# Designing an antibody against a DUF4936 family protein

The target is a DUF4936 family protein from Undibacterium: MDCYIYYKAPEASSRQVQVCVQRLFRYLLDHHAVMNNAPLQMPILQRRPESEHGVQTWMEVYRNIPENFAHLAQDAAIASGIIEFLVGDRRLEYFIDADGN

The starting antibody Fv, numbered sequentially along its heavy (H:) and light (L:) chains, with target residues left unprefixed: VH: QVQLPESGPRLVKPSETLSLTCSVSGELRIQLLELDTWIRQHPGKGLEWIGNIYDDGLAIYSPSLKTRLTISIDTSKNQFYLRLNSATAADTAVYYCARVPDLADYDDIGDDGLNVWGQGTTVTVSS VL: DIVMTQSPLSLPVTPGEPASISCRSSQSLDLSEGFVVLDWYLQKPGQSPQLLIYLASYRASGVPDRFSGSGSGTYFTLKISRVEAEDVGVYYCMQSLQAPYTFGQGTKVEIK

In silico complex, binder last:
């Protein structure tokens, strides 16, 4: 099961988003490795190439997530400080591979 | 400005425990993910990350030291600690503490990376 | 473990001229295209290391704009547009993408 987390932020805040996400990813990797005896797959941060009225759309990609991932990811996002730079909500969606994985 | 003085015995006998304290002073922003880090540098050599700790007590260790290494934190004293058991001459180094993030501004995230460093303390492991 | 390899290891420079230091990682440091988890540090003689560049290309606060960082994937460059005498010391690249966090061997910059 994969998790996609996406949100919008002003283009002027691009540095702050990247700093917060690096902190967020490191926190998640470190805490997952200790809690689950197996490493989390390296998460990926993506961005749409175009901005809309000075606002960029960002996406965090998490592959093969554990149970209770959403709770850990939300707590880490709040603690990272990223919420203050967002336009609107931080949205989360779950996906599996087309073959049921 | 945040300061990270290291303290502890500068001379350690072989087989004994190397123990260091990093004291954090200055104004801190506690709402951010803080990462307290130990780095060492052998004489005439480069930098080596040895471990870090989050303020919830979760510690991550260098694999080469993991079996001998304990890092701990006391947030009420603004201190974090290094214990390296069974010291040998190979543990002779300058030991630094460092921190991510810094306290550059109340309303900004600051820079990423090891932005605040202690002055370093030389520890010699010798008979 | 991600191995970080710097080149050159020794860099004699003439003040006023440009300088360039390379860093290679044994695997990609990209979290995404254009989002690279690589830092650069300077250790001046007798001093603690200081942060110069983070996320491959952002200058740390107080770092002069003659310093710039670039690169992605497994190849990274620190450039000094006009070297000054105060720029002497050992430069380290570091990955903080995944533990164990690792430094390059260092590049010693000195005035010739």
């Amino acid at each position: 099961m994969d998790c996609y987390i996406y949100y919008k932020a002003p283009e002027a805040s691009s540095r702050q988003v990247q700093v917060c996400v690096q902190r967020l990813f490191r926190y998640l990797l470190d805490h997952h490795a200790v809690m689950n005896n197996a490493p989390l797959q390296m998460p990926i941060l993506q961005r749409r190439p175009e901005s809309e009225h000075g606002v960029q759309t960002w996406m965090e990609v998490y592959r093969n997530i554990p149970e209770n991932f959403a709770h850990l990811a939300q707590d880490a996002a709040i603690a990272s400080g990223i919420i203050e730079f967002l336009v609107g909500d931080r949205r989360l969606e779950y996906f599996i591979d087309a073959d049921g994985n | 400005q945040v300061q990270l003085p290291e303290s502890g015995p500068r001379l350690v006998k072989p087989s004994e425990t190397l123990s260091l304290t990093c004291s954090v002073s200055g104004e801190l922003r506690i709402q951010l993910l803080e990462l307290d880090t130990w780095i060492r540098q052998h004489p005439g050599k480069g930098l080596e990350w040895i471990g870090n700790i989050y303020d919830d007590g979760l510690a991550i260790y260098s694999p080469s030291l993991k079996t001998r290494l304990t890092i701990s934190i006391d947030t009420s004293k603004n201190q974090f600690y290094l214990r390296l058991n069974s010291a040998t001459a190979a543990d002779t180094a300058v030991y630094y503490c460092a921190r991510v993030p810094d306290l550059a501004d109340y309303d900004d995230i600051g820079d990423d990376g090891l932005n605040v460093w202690g002055q370093g303390t030389t520890v010699t492991v010798s008979s | 473990d991600i191995v970080m390899t710097q080149s050159p290891l020794s860099l004699p420079v003439t003040p006023g001229e440009p300088a360039s230091i390379s860093c290679r990682s044994s695997q990609s440091l990209d979290l995404s295209e254009g989002f690279v988890v690589l830092d650069w540090y300077l250790q001046k003689p007798g001093q603690s290391p200081q942060l110069l560049i983070y996320l491959a290309s952002y200058r740390a606060s107080g770092v002069p704009d003659r310093f710039s960082g670039s690169g992605s994937g497994t190849y990274f460059t620190l450039k000094i547009s006009r070297v000054e005498a105060e720029d002497v010391g050992v430069y380290y690249c570091m990955q903080s993408l995944q533990a164990p966090y690792t430094f390059g061997q260092g590049t010693k910059v000195e005035i010739k």

Every structure and binding outcome here comes from computation rather than experiment.

## L:Ser32Leu

With L:Ser32Leu, is predicted binding tightened or loosened? Loosened, by the look of it. This CDR-L1 serine rests against Leu45, on a target strand, and hydrogen-bonds to its backbone. Leucine keeps only the packing, and nearby L:Phe35 loses Val21. The larger side chain may crowd the loop against the strand.

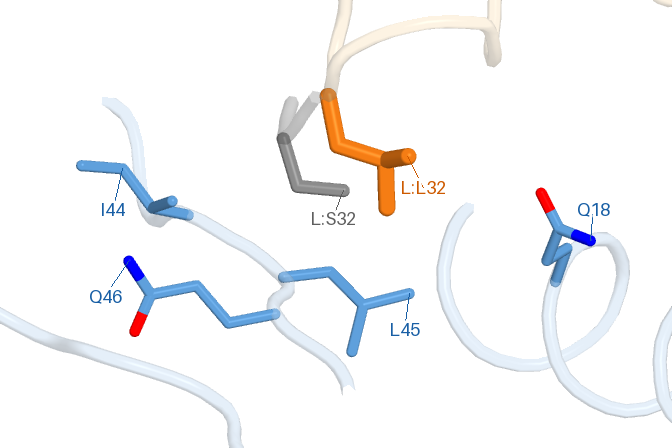
L:Ser32Leu beside Ile44, Leu45 and Gln46, with the old side chain gray, the new one orange and target residues blue. Throughout, dashed lines are the polar contacts of just the one model drawn; the text counts only contacts that most of the models share.

## H:Tyr54Gln and L:Leu97Tyr

Would H:Tyr54Gln with L:Leu97Tyr be a step backward? Yes, predicted binding worsens sharply. In CDR-H2, H:Tyr54 covers Tyr27, Asp30 and His31 and hydrogen-bonds to Asp30, whereas glutamine reaches only Tyr27. In CDR-L3, either residue meets Met42. Losing the broad ring is the likelier cause, though the two changes are not tested separately.

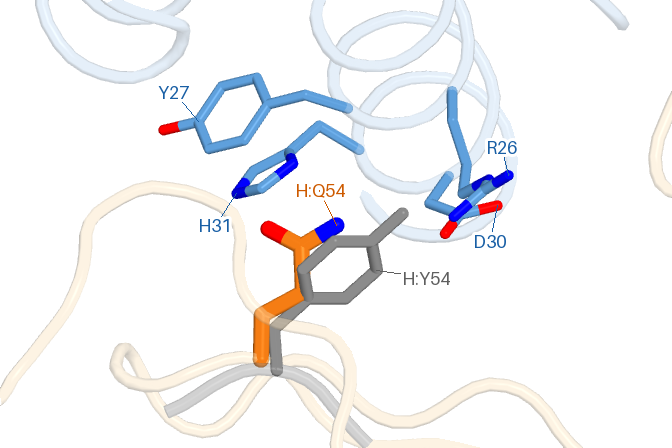
H:Tyr54Gln beside Arg26, Tyr27, Asp30 and His31.

## L:Gly34Pro

Can you tell whether L:Gly34Pro damages the interface? Yes, predicted binding suffers. The glycine only grazes Gln18, and proline makes no lasting contact. Its CDR-L1 neighbors shift, however: L:Leu31 trades Met42 for Gln22, and L:Phe35 loses Val21. Proline's rigid backbone may distort the loop that positions them.

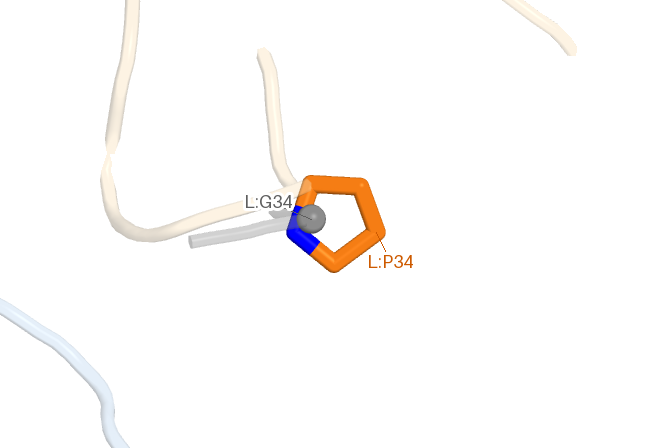
L:Gly34Pro, with no target residue near enough to draw.

## H:Gln31Tyr

Which direction does predicted binding move with H:Gln31Tyr? Nowhere; it stays about flat. In CDR-H1, glutamine just brushes Ala79, while tyrosine lies against Ala79 and Gly81 and hydrogen-bonds to Glu84. The added contacts bring no evident gain, and the starting design remains the best design so far.

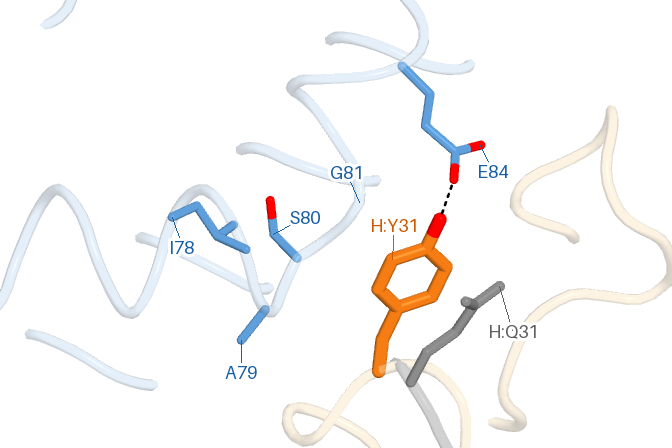
H:Gln31Tyr beside Ala79, Gly81 and Glu84.

## H:Pro101Leu

Does H:Pro101Leu tighten or loosen the modelled binding? Seemingly neither. This CDR-H3 proline hardly reaches Arg23, and leucine finds no stable partner. Neighboring H:Asp102 gains a salt bridge to Arg23, but to no net benefit, so proline stays.

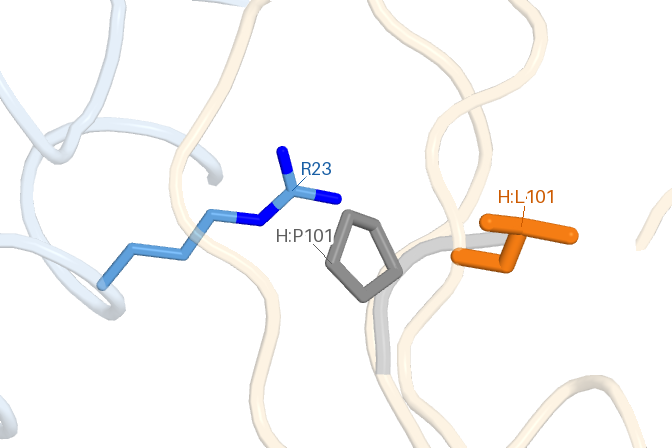
H:Pro101Leu near Arg23.

## H:Leu32Lys

Would H:Leu32Lys set this binder back? No, it is a predicted step forward. In CDR-H1, leucine skims Arg23, Ala79 and Ser80, and lysine skims only Ala79. Over in CDR-H2, H:Asp56 moves its hydrogen bond from His31 to Tyr27, and both it and H:Leu58 settle against that ring. Lysine's own contacts do not explain the gain, but this mutant becomes the best design so far.

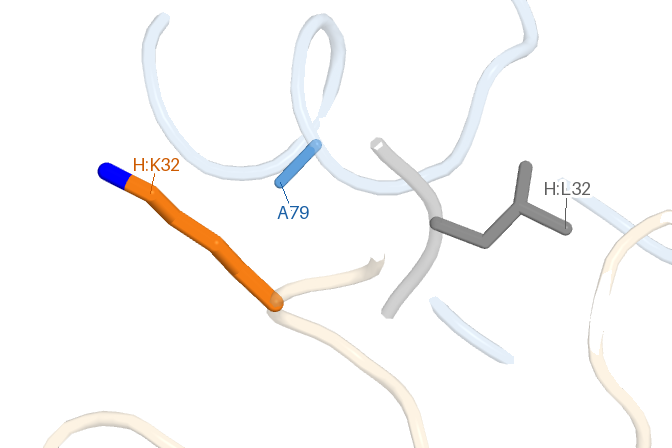
H:Leu32Lys near Ala79, with the old binder superimposed on the new pose.

## H:Leu33Ala and H:Val100Leu

Can you say whether H:Leu33Ala with H:Val100Leu harms the interface? Yes, binding is expected to suffer. H:Leu33, in CDR-H1, sits among the helical residues Arg23, Tyr27, Ala79 and Ser80. Alanine keeps only Ala79, where it also makes a backbone hydrogen bond. At H:100, in CDR-H3, both residues merely graze Arg23 and Arg26. The hydrophobic bulk lost at H:33 probably matters more, though neither change is isolated.

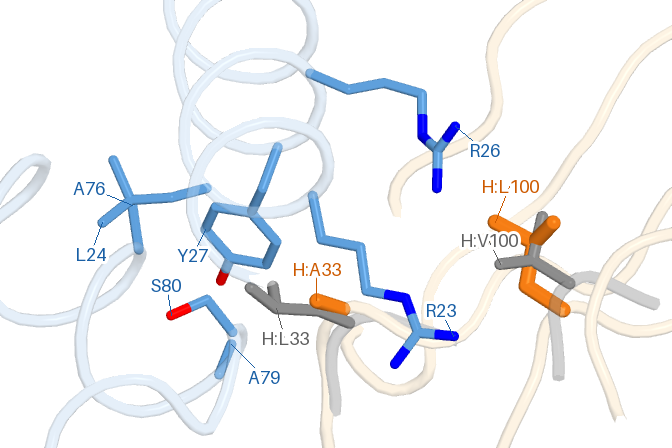
H:Leu33Ala and H:Val100Leu with Arg23, Arg26, Tyr27, Ala79 and Ser80.

## H:Ile60Lys

Which way does H:Ile60Lys move computed binding? It stays about level. This CDR-H2 isoleucine leans on Asp30, and lysine adds a salt bridge to it. Meanwhile, H:Asp56 and H:Leu58 let go of Tyr27. A surface charge pair must compete with water, which may limit its value. Isoleucine stays.

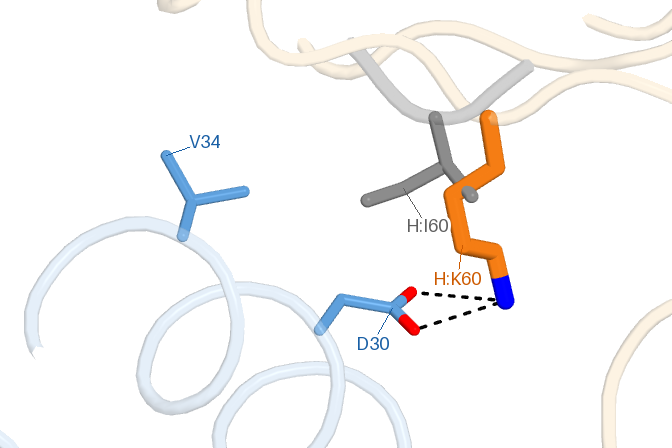
H:Ile60Lys beside Asp30 and Val34.

## L:Tyr58Phe

With L:Tyr58Phe, is the predicted grip tighter or looser? Apparently neither. The CDR-L2 tyrosine lies against Arg15, and phenylalanine does likewise while also touching Gln18. The hydroxyl seems dispensable here, but removing it gains nothing, so tyrosine remains.

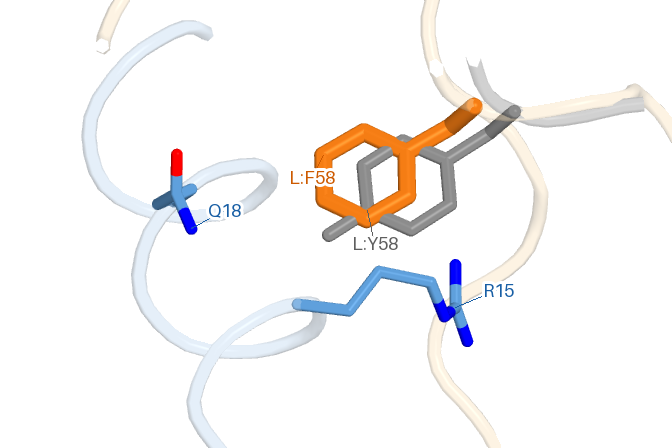
L:Tyr58Phe beside Arg15 and Gln18.

## H:Asp112Gly and L:Ser96Thr

Would H:Asp112Gly with L:Ser96Thr be a step backward? No, the prediction improves. In CDR-H3, glycine gives up aspartate's packing on Val19 and its salt bridge to Arg23, while H:Ile109 gains a backbone hydrogen bond to that arginine. In CDR-L3, threonine hydrogen-bonds to Gln22 through its side chain, where serine uses its backbone. Glycine may let its loop settle, or threonine may hold Gln22 better. Neither can be credited alone, and both join the best design so far.

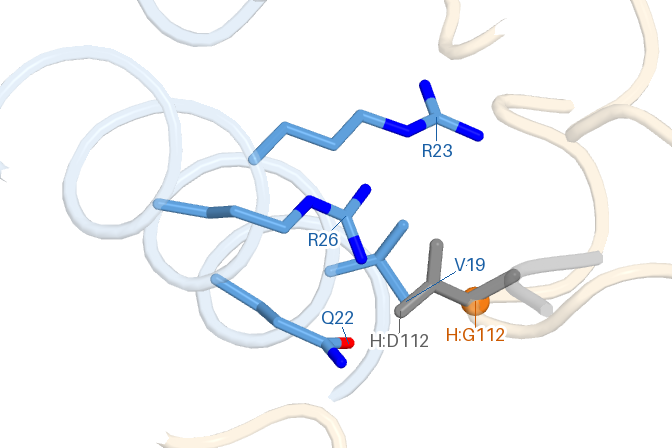
H:Asp112Gly beside Val19, Gln22, Arg23 and Arg26.

## H:Leu58Val

Can you tell whether H:Leu58Val damages the interface? No, predicted binding holds. This CDR-H2 leucine spans Tyr27, Asp30, His31 and Val34, while the shorter valine keeps just His31 and Val34. H:Asp56 also swings from Tyr27 back to His31, which may compensate. Leucine is retained.

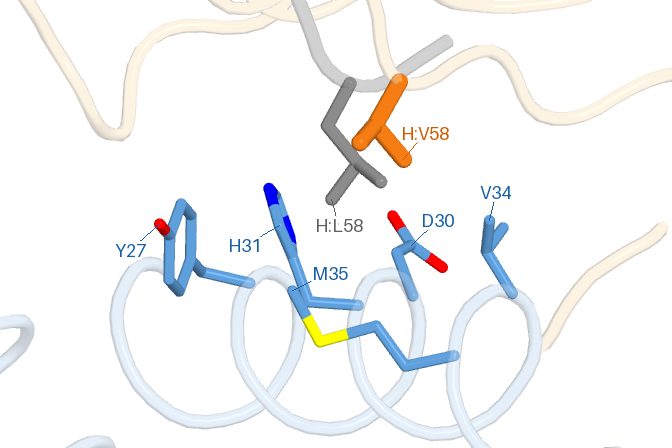
H:Leu58Val beside Tyr27, Asp30, His31 and Val34.

## L:Tyr54Phe

Where does predicted binding go with L:Tyr54Phe? Downward. This framework tyrosine rests on Val19 and hydrogen-bonds to Arg15. Phenylalanine preserves the packing but cannot make that bond, and H:Ile109 also loses its bond to Arg23. Unlike the hydroxyl at L:58, this one appears to matter.

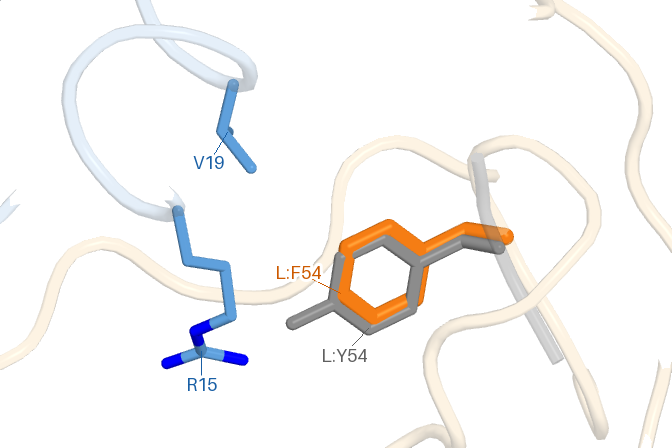
L:Tyr54Phe beside Arg15 and Val19.

## L:Leu97Met and L:Tyr101Trp

Do L:Leu97Met and L:Tyr101Trp together tighten or loosen predicted binding? Seemingly neither. In CDR-L3, position 97 exchanges packing on Met42 for a backbone hydrogen bond to Arg26. L:Tyr101 lies against Arg26 and hydrogen-bonds to Asp30, whereas tryptophan only brushes Arg26. New heavy-chain contacts, including a bond from H:Tyr54 to the Arg26 backbone, may offset the losses. Neither change is kept.

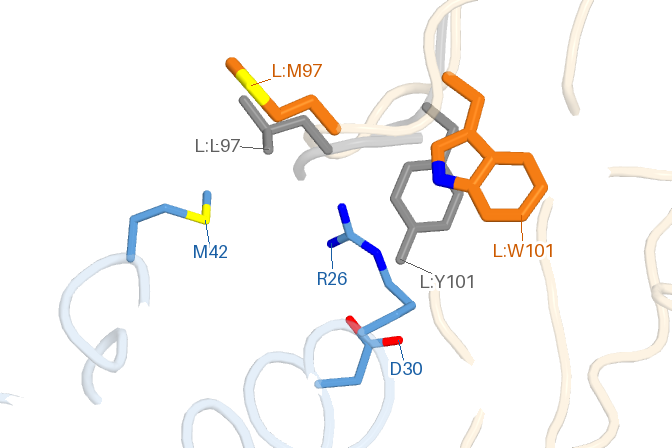
L:Leu97Met and L:Tyr101Trp with Arg26, Asp30 and Met42.

## H:Lys32Leu and L:Leu31Ile

Would H:Lys32Leu with L:Leu31Ile lose ground? No, in the model it is more like standing still. The restored CDR-H1 leucine packs against Ala79, which lysine only skims. In CDR-L1, isoleucine keeps Phe25 and trades Met42 for Ile44, staying on the same hydrophobic patch. Lysine may therefore be unnecessary by now, unless the two changes cancel. The best design so far stands.

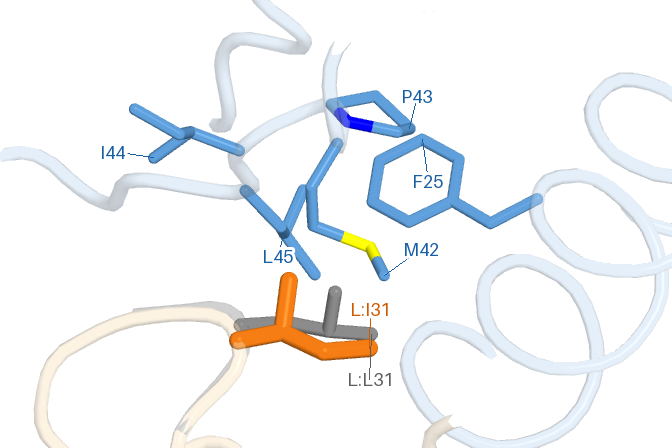
L:Leu31Ile beside Phe25, Met42, Ile44 and Leu45.

## H:Leu35Tyr

Can you say whether H:Leu35Tyr harms the interface? No, binding is expected to hold. Both residues at this CDR-H1 position lie against Arg26, and tyrosine adds a hydrogen bond to it. The loop gains packing on Ala76 and Ala79, but H:Asp56 and H:Leu58 lose Tyr27, perhaps evening things out. Leucine stays.

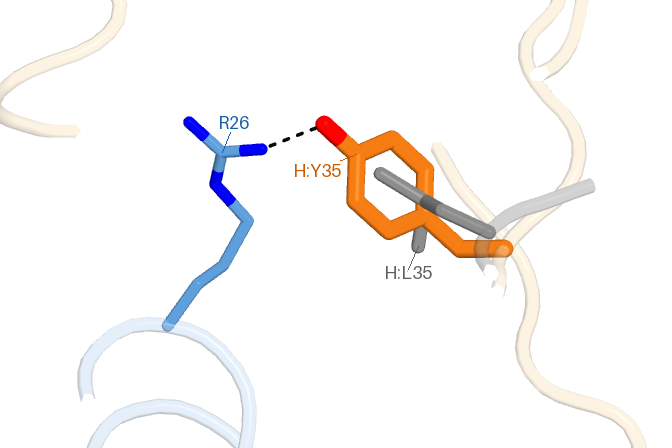
H:Leu35Tyr beside Arg26.

## L:Ser32Gly

Which direction does predicted binding move with L:Ser32Gly? Upward. Glycine gives up serine's hydrogen bond and packing with Leu45, and only grazes Ile44 and Leu45. However, neighboring L:Leu31 now bonds backbone to backbone with Leu45, and H:Leu33 does so with Ala79. Leucine and glycine both remove the serine bond, with opposite results, which suggests that room for CDR-L1 to approach the strand matters more than that bond. The change is kept.

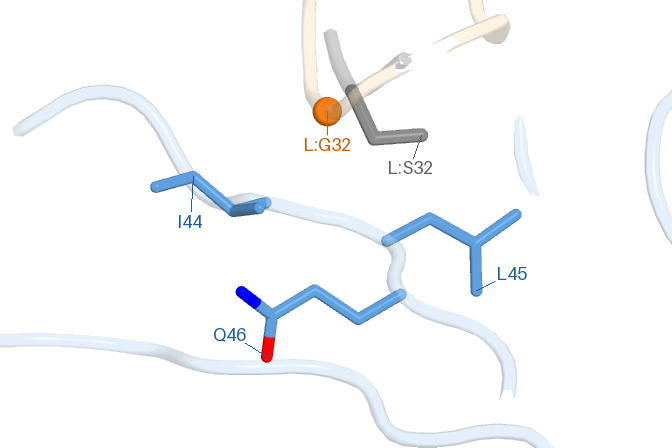
L:Ser32Gly beside Ile44, Leu45 and Gln46.

## The resulting design

The best design overall carries H:Leu32Lys, H:Asp112Gly, L:Ser96Thr and L:Ser32Gly. Its interface is modelled with confidence, and it is predicted to bind far better than the starting design.

Its sequences are: VH: QVQLPESGPRLVKPSETLSLTCSVSGELRIQKLELDTWIRQHPGKGLEWIGNIYDDGLAIYSPSLKTRLTISIDTSKNQFYLRLNSATAADTAVYYCARVPDLADYDDIGDGGLNVWGQGTTVTVSS VL: DIVMTQSPLSLPVTPGEPASISCRSSQSLDLGEGFVVLDWYLQKPGQSPQLLIYLASYRASGVPDRFSGSGSGTYFTLKISRVEAEDVGVYYCMQTLQAPYTFGQGTKVEIK

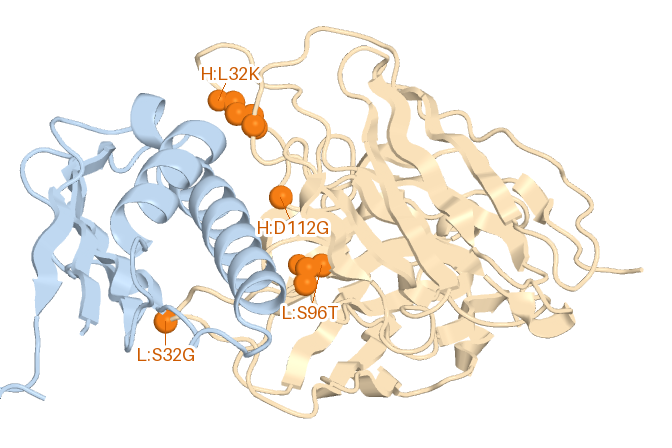
The whole final complex, with the target pale blue, the binder pale orange and side chains that differ from the start as orange spheres.

## What does this target want from a binder?

The predictions favor broad coverage of the helical surface from Arg15 to Val34. At one end, that means a tyrosine at L:54, with its ring on Val19 and its hydroxyl on Arg15. At the other, paired changes point to a hydrogen-bonding aromatic at H:54, across Tyr27 and Asp30, and a leucine-sized hydrophobic residue at H:33, between Tyr27 and Ala79. H:Asp108, H:Ile109 and L:Phe35 also carry the modelled interface, through a salt bridge to Arg15 and packing around Val19 and Val21, though none is varied.

They also favor loops with room to make backbone hydrogen bonds. Glycine at L:32 suits the strand at Leu45, while glycine at H:112 helps in combination with threonine at L:96, facing Gln22. Lysine at H:32 helps initially, for unclear reasons.

The predictions argue against bulk at L:32, proline at L:34, losing the L:54 hydroxyl and, less certainly, shrinking H:33 or H:54. Extra salt bridges or hydrogen bonds from H:31, H:35 or H:60 bring no predicted gain.